Client: The target is an alpha/beta fold hydrolase from Cytophagales: MKHTILFIHSAGSQEGEHEGSNDLLRHLRAGLGADVTLLAPRMPSPDSPTYASWKQALDALVPTLPGEVVLMGHSLGGSVLLKYLSEEAFAPRIAGMVLIAMPYWGMDDWEVDEYLLRKDFPTGLPVIRPLYLYHSEDDDVVSFEHVHYYAGKLPAATVRTPVGMGHVFAKPCPALVGDVRSLL

The starting design is a 68-residue minibinder: MKKRLKKLRKLLKRKNDEALFLAFLKERKRSGKSKKKKSDDEIEEEFEEFVKEKLEEAEEEEEEEEEE

What does the site look like?

Consultant: It is mostly loops. The target offers a hydrophobic patch around L76, W105, W110 and V141, a polar spot at S75 and H167, a stretch from S45 to T50, and an acidic rim including D109, E111, D113 and E114. The binder's second helix makes most of the contacts, flanked by the first and third. All structures and binding effects here are computed, not measured. Each trial is compared with the reference, the best design so far.

Client: For trial 1, tell me whether the L5S, L25F variant gains or loses affinity.

Consultant: It is predicted to lose a great deal. In the reference, binder L5 rests on target D47, and binder L25 fits against target W105, V112 and Y115. The variant has no reliable pose, so its contacts are unknown. Serine gives up nonpolar surface and phenylalanine may crowd a space suited to leucine, but either could be responsible.

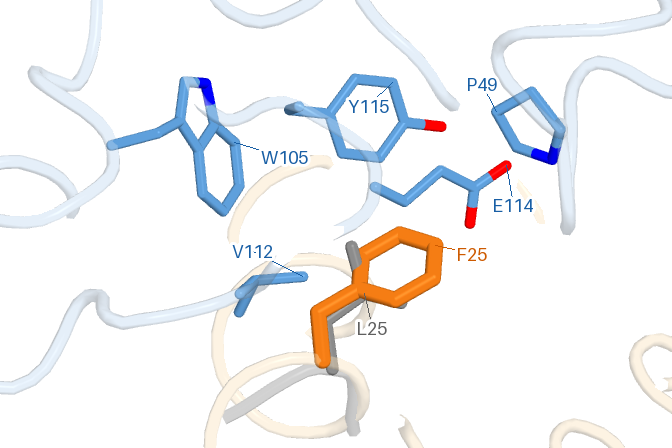
L25F laid onto the earlier design's pose near target W105, V112 and Y115, with the old side chain gray, the new one orange and target residues blue. The close-ups each come from a single predicted structure, whose polar contacts are dashed; a bond that most other predictions lack is treated as absent in the text.

Client: Describe the binding consequence of trial 2, L5R with I43A.

Consultant: Decline, as predicted, and the placement becomes uncertain. Arginine might have paired with target D47, which binder L5 touches, but there is no dependable evidence of that. Alanine shortens binder I43, probably sacrificing its contact with target T50.

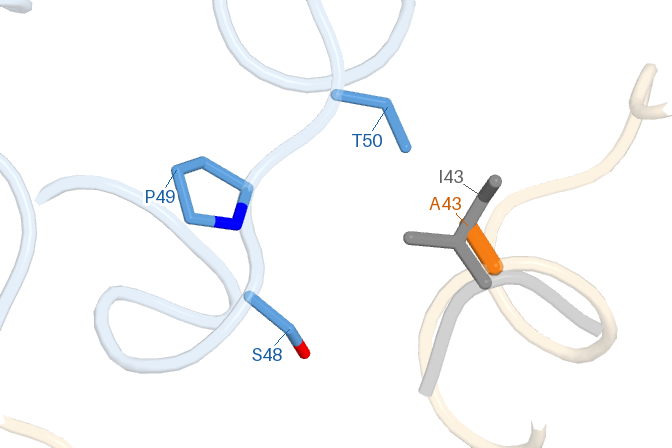
I43A beside target S48, P49 and T50.

Client: Is the binder improved by K15E, N16T and K26E in trial 3?

Consultant: It appears not; modelled binding worsens sharply, with no settled pose. Binder K15 has no steady contact, N16 touches target V168, and K26 lies on target W110 while forming a salt bridge with D109. Two charge reversals facing an acidic target could plausibly cause repulsion, especially at position 26.

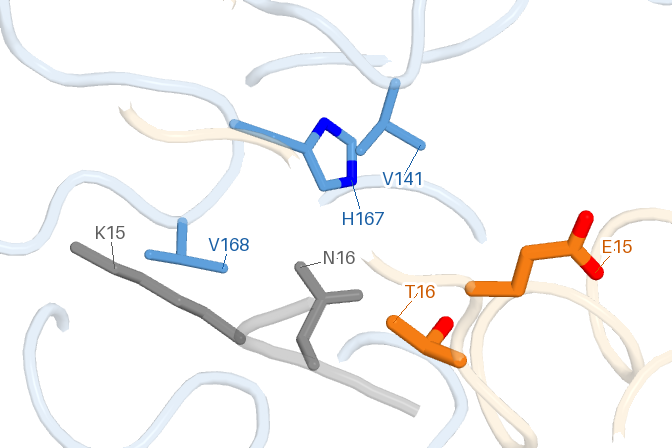
N16T and K15E on the earlier design's pose, near target V141, H167 and V168.

Client: Suppose N16W, E18F and F21R were present, as in trial 4. Would it be a poorer binder?

Consultant: Yes, a far poorer one by prediction, with no trustworthy pose. Binder E18 normally hydrogen-bonds to target S75 and H167 and to the backbone of A11 and L76, a network phenylalanine cannot make. The variant also puts a charge where binder F21 covers target S48 and P49, and a bulky ring beside target V168.

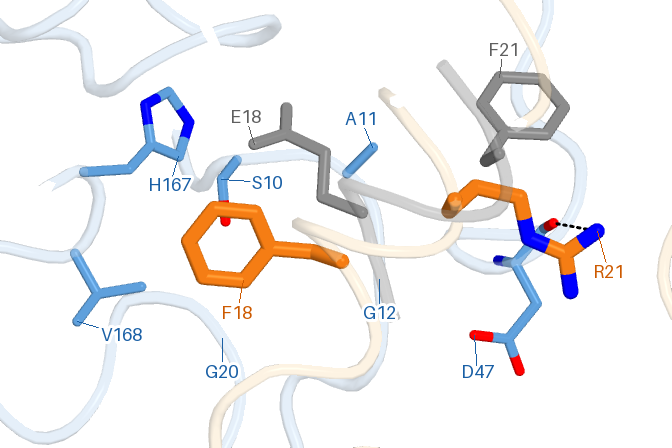
E18F and F21R near target S10, A11, D47 and H167.

Client: Should trial 5's M1Y, N16S, A19Q and L22M go into affinity maturation?

Consultant: No; they seem to undermine predicted binding severely, and the binder cannot be placed reliably. Binder M1 has no lasting contact, but N16 meets target V168, A19 meets V141, and L22 meets W105 and W110. Glutamine may be too large and polar for alanine's spot, though four mutations obscure the cause.

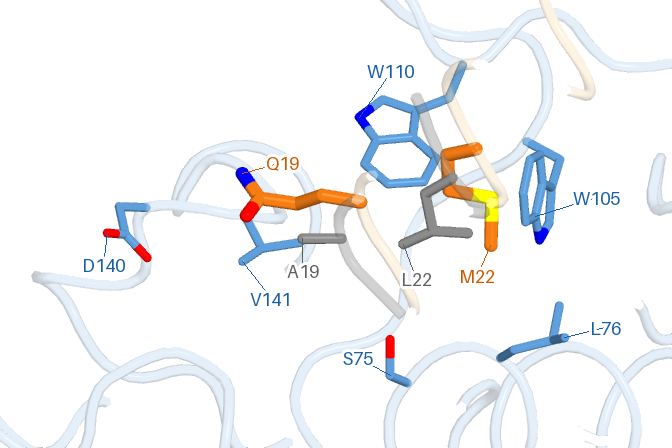
L22M and A19Q near target L76, W105, W110 and V141.

Client: What's the binding outcome of trial 6: E18K, L22K and L25M?

Consultant: A large predicted reduction, without a credible pose. Lysine at binder position 18 cannot accept the hydrogen bonds that glutamate does, and at 22 it brings a charge against the target's tryptophans. Both look costly, while methionine for the neighbouring L25 is chemically milder.

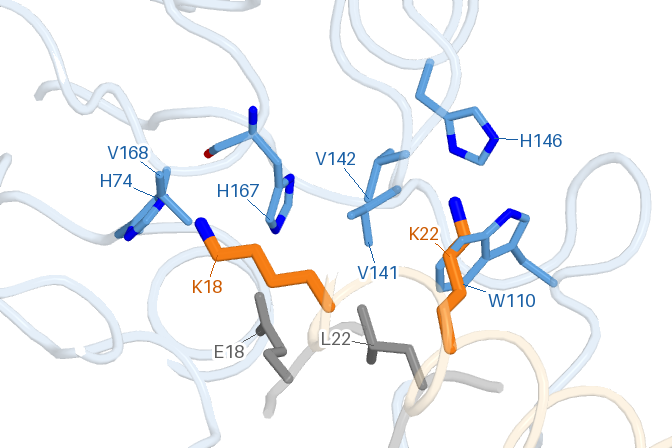
E18K and L22K on the earlier design's pose, near target W110, V141 and H167.

Client: Does trial 7, with N16W, K29R and D40T, gain or lose affinity?

Consultant: It loses heavily in the prediction, and its pose is unresolved. Binder K29 leans on target E111, and arginine keeps its charge. Threonine might disturb binder D40's hydrogen bond to target T50, and tryptophan might not fit beside target V168. None is tested alone.

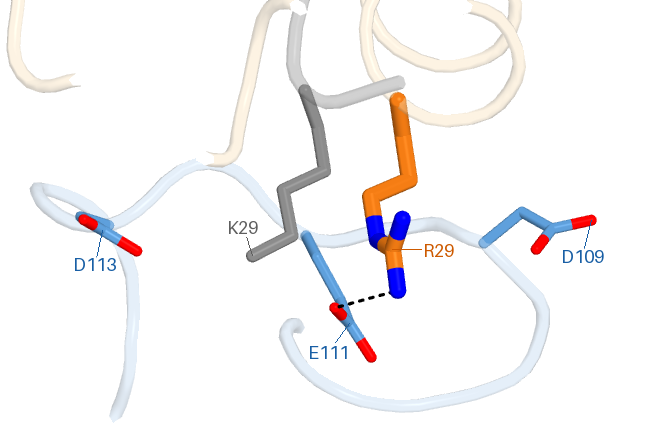
K29R beside target D109, E111 and D113.

Client: A verdict on trial 8, combining D17E, F21V, K29R and F47M?

Consultant: Decline, a steep computed one, with no dependable placement. Binder F21 and F47 both lie against the target loop around S48, so removing both rings may strip its cover. D17E keeps a negative charge near target E19 and D47, and K29R keeps a positive one by target E111.

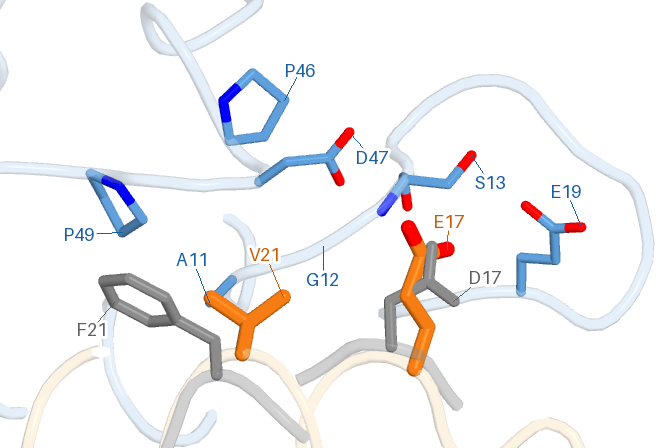
F21V and D17E near target E19, D47 and P49.

Client: Do A19M and L22D improve the binder in trial 9?

Consultant: Apparently not; expected binding is far worse, and no clear pose emerges. Aspartate would bury a charge where binder L22 meets target W105 and W110, and methionine may overfill the space between binder position 19 and target V141.

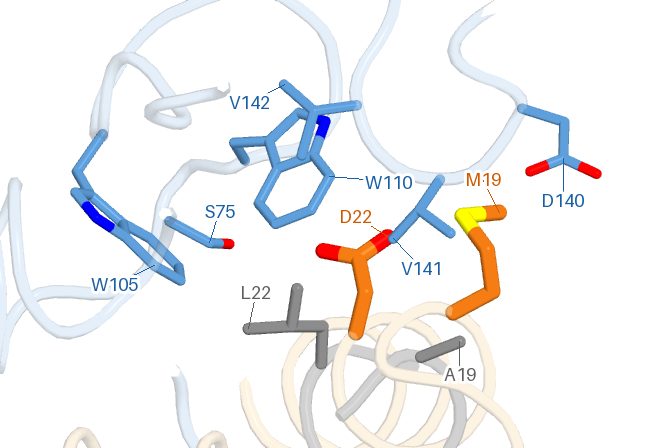
L22D and A19M on the earlier design's pose, near target W105, W110 and V141.

Client: With trial 10's N16S, E18D and D40E, would it bind more poorly?

Consultant: Yes, much more poorly in the model, which leaves its position in doubt. Aspartate keeps binder E18's charge but is one carbon shorter, so it may not reach target S75 and H167. The mutations beside target V168 and T50 could also contribute. The starting design remains the reference.

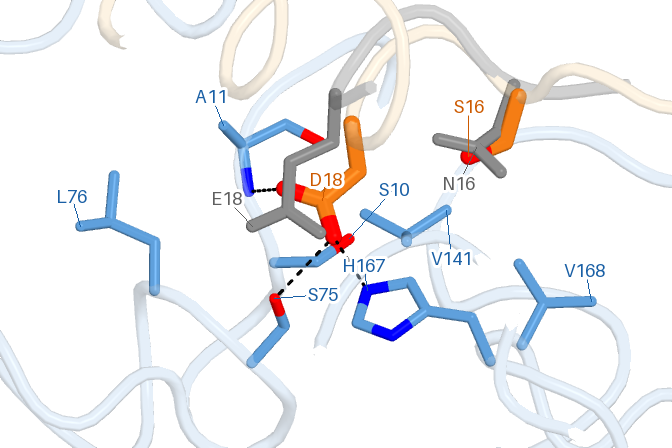
E18D and N16S near target A11, S75, H167 and V168.

Client: Should L22F and D40E, trial 11, go forward?

Consultant: Yes; they seem to boost predicted binding, and this becomes the reference. Binder F22 keeps leucine's contacts with target W105 and W110 and adds L76, P103 and V141, suggesting that the ring fills the hydrophobic pocket more completely. Binder E40 moves its hydrogen bond from target T50 to S45. The gain belongs to the pair.

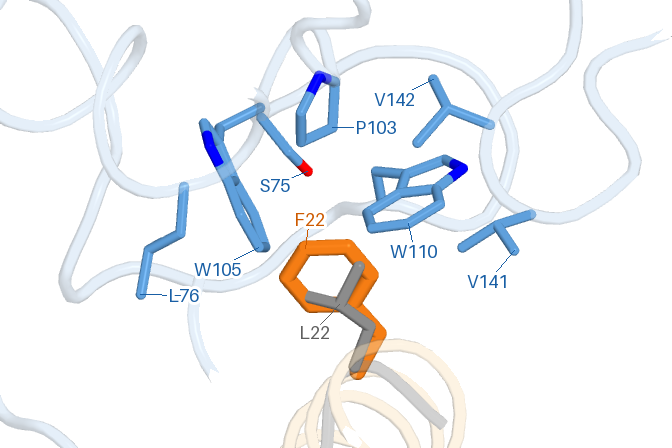
L22F among target L76, P103, W105, W110 and V141.

Client: What's the outcome of E27S with I43K in trial 12?

Consultant: A reduction in computed binding. Binder position 27 makes no steady contact either way. K43 trades isoleucine's packing on target T50 for a salt bridge with target E114, while binder E40 loses its packing on target S45. An exposed salt bridge may not repay those losses.

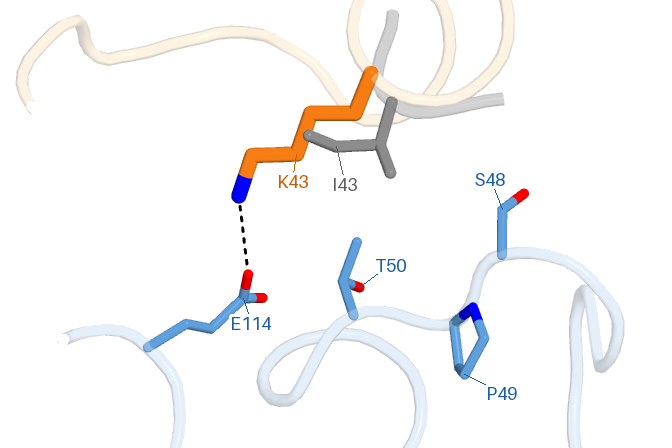
I43K near target P49, T50 and E114.

Client: Trial 13 pairs I43K with E44Q. Does affinity rise or fall?

Consultant: It is predicted to fall. Binder K43 again pairs with target E114, and Q44 hydrogen-bonds to target S48, which glutamate only grazed. However, binder E40 shifts from target S45 to T50, and F22 loses target P103. The new polar contacts may come at the expense of fit elsewhere.

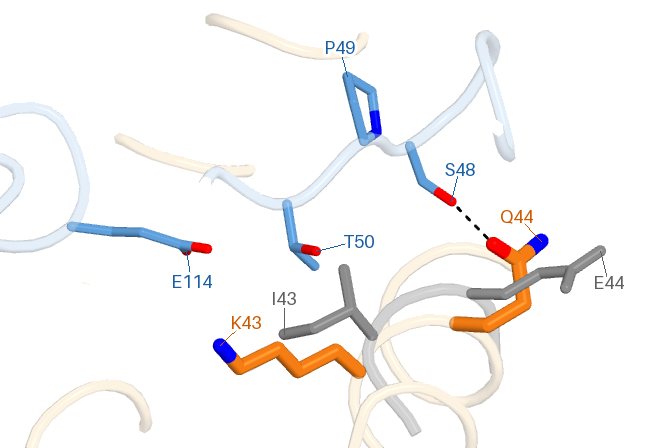
I43K and E44Q near target S48, T50 and E114.

Client: What about K13G, K29V, K37I and F47Y in trial 14?

Consultant: Improvement, by prediction, so all four enter the reference. Binder V29 packs against target V112, replacing lysine's contact with E111 and salt bridge with D113. Binder I37 reaches target E114, where lysine had no steady contact. Y47 keeps phenylalanine's contacts with target D47 and S48, G13 stays off the interface, and I43 slips away from target T50. Added nonpolar packing may explain the gain, though no mutation is isolated.

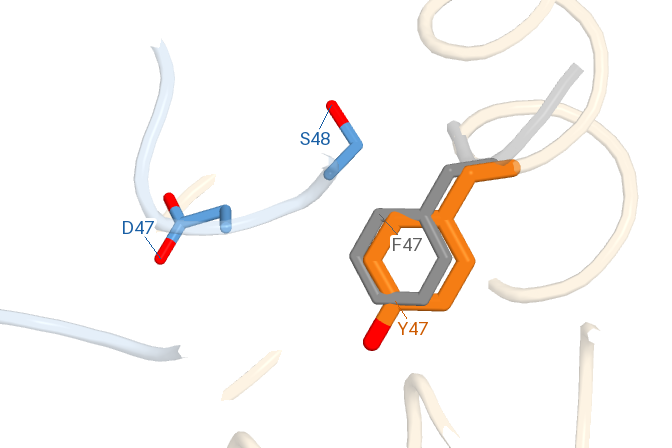
F47Y against target D47 and S48.

Client: Is the binder improved by trial 15, S39G with I43K?

Consultant: It appears not; modelled binding worsens. Binder K43 replaces a glancing isoleucine, packing on target P49 and T50, pairing with E114, and hydrogen-bonding to Y115 and the P49 backbone. Binder D17 gains a hydrogen bond to the target S13 backbone. These contacts don't explain the loss. Position 39 has no steady contact, but glycine might loosen that binder loop.

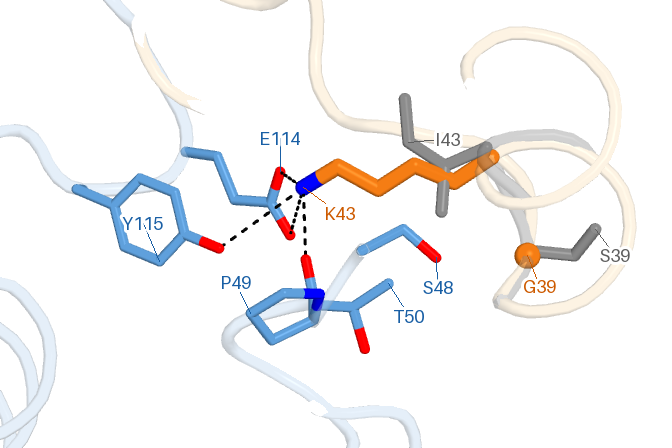
I43K and S39G near target P49, T50, E114 and Y115.

Client: Suppose trial 16's E18M, F22L and K35E were present. Would binding be poorer?

Consultant: Yes, far poorer in the prediction, with no convincing pose. Methionine cannot reproduce binder E18's hydrogen bonds, leucine presumably fills less of the tryptophan pocket, and binder E35 puts an acid near target D113. Leucine at 22 has a pose in the starting design, so it is unlikely to be the whole cause.

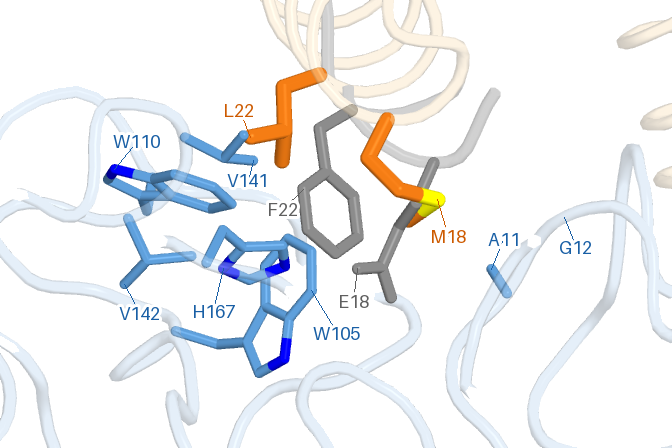
F22L and E18M on the earlier design's pose, near target W105, W110 and H167.

Client: Should K38L, I43K and E66D, trial 17, go into maturation?

Consultant: Yes; they seem to strengthen predicted binding and become the reference. Binder K43 packs on target S48 and T50, pairs with E114, and hydrogen-bonds to Y115 and the P49 backbone. Binder L38 just brushes target T50, and D66 has no steady contact. Binder D17 gains target G12 and S13, V29 moves from target V112 to D109, and K26 loses its salt bridge with D109. K43 makes similar contacts in trial 15, so its companions probably matter.

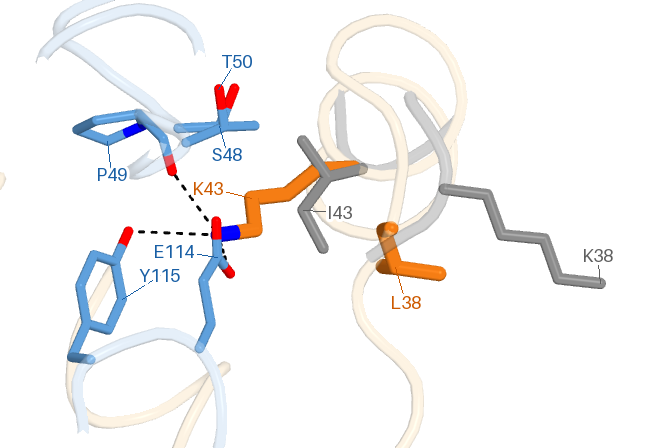
I43K and K38L near target S48, T50, E114 and Y115.

Client: Which design is best overall?

Consultant: That one, carrying the mutations of trials 11, 14 and 17. It is predicted to bind far better than the start, with a confidently modelled interface: MKKRLKKLRKLLGRKNDEALFFAFLKERVRSGKSKKILSEDEKEEEYEEFVKEKLEEAEEEEEEEDEE

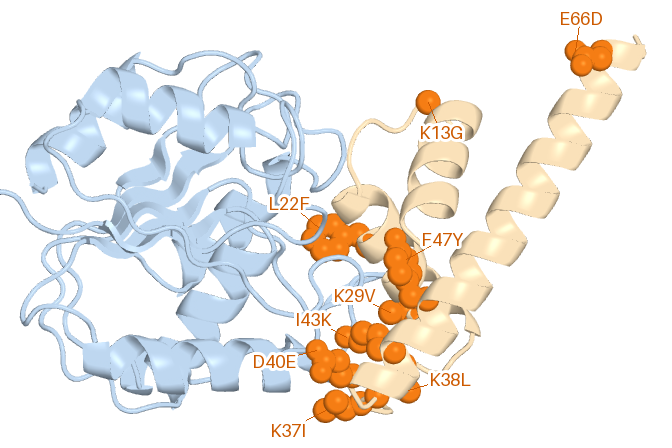
The final complex, with the target pale blue, the binder pale orange and side chains that differ from the start as orange spheres.

Client: What does this target want from a binder?

Consultant: The predictions favor a second helix anchored by glutamate at 18, bonding to target S75, H167 and nearby backbone, and phenylalanine at 22, filling the pocket by target W105 and W110. Around them, they favor keeping binder A19 small, F21 aromatic and L25 aliphatic.

At the edges, the favored binder has nonpolar V29 and I37, E40 reaching target S45, and an aromatic at 47. Basic K2, R9, R30 and K35 pair with target acids. Lysine at 43 can link the target's P49 loop to E114 and Y115, but appears in a gain only alongside K38L and E66D.

The predictions argue against replacing binder E18, putting a charge at 22, or adding acids opposite the target's acidic rim. Every trial changes several residues, so these preferences remain inferences, and extra contacts alone do not guarantee better predicted binding.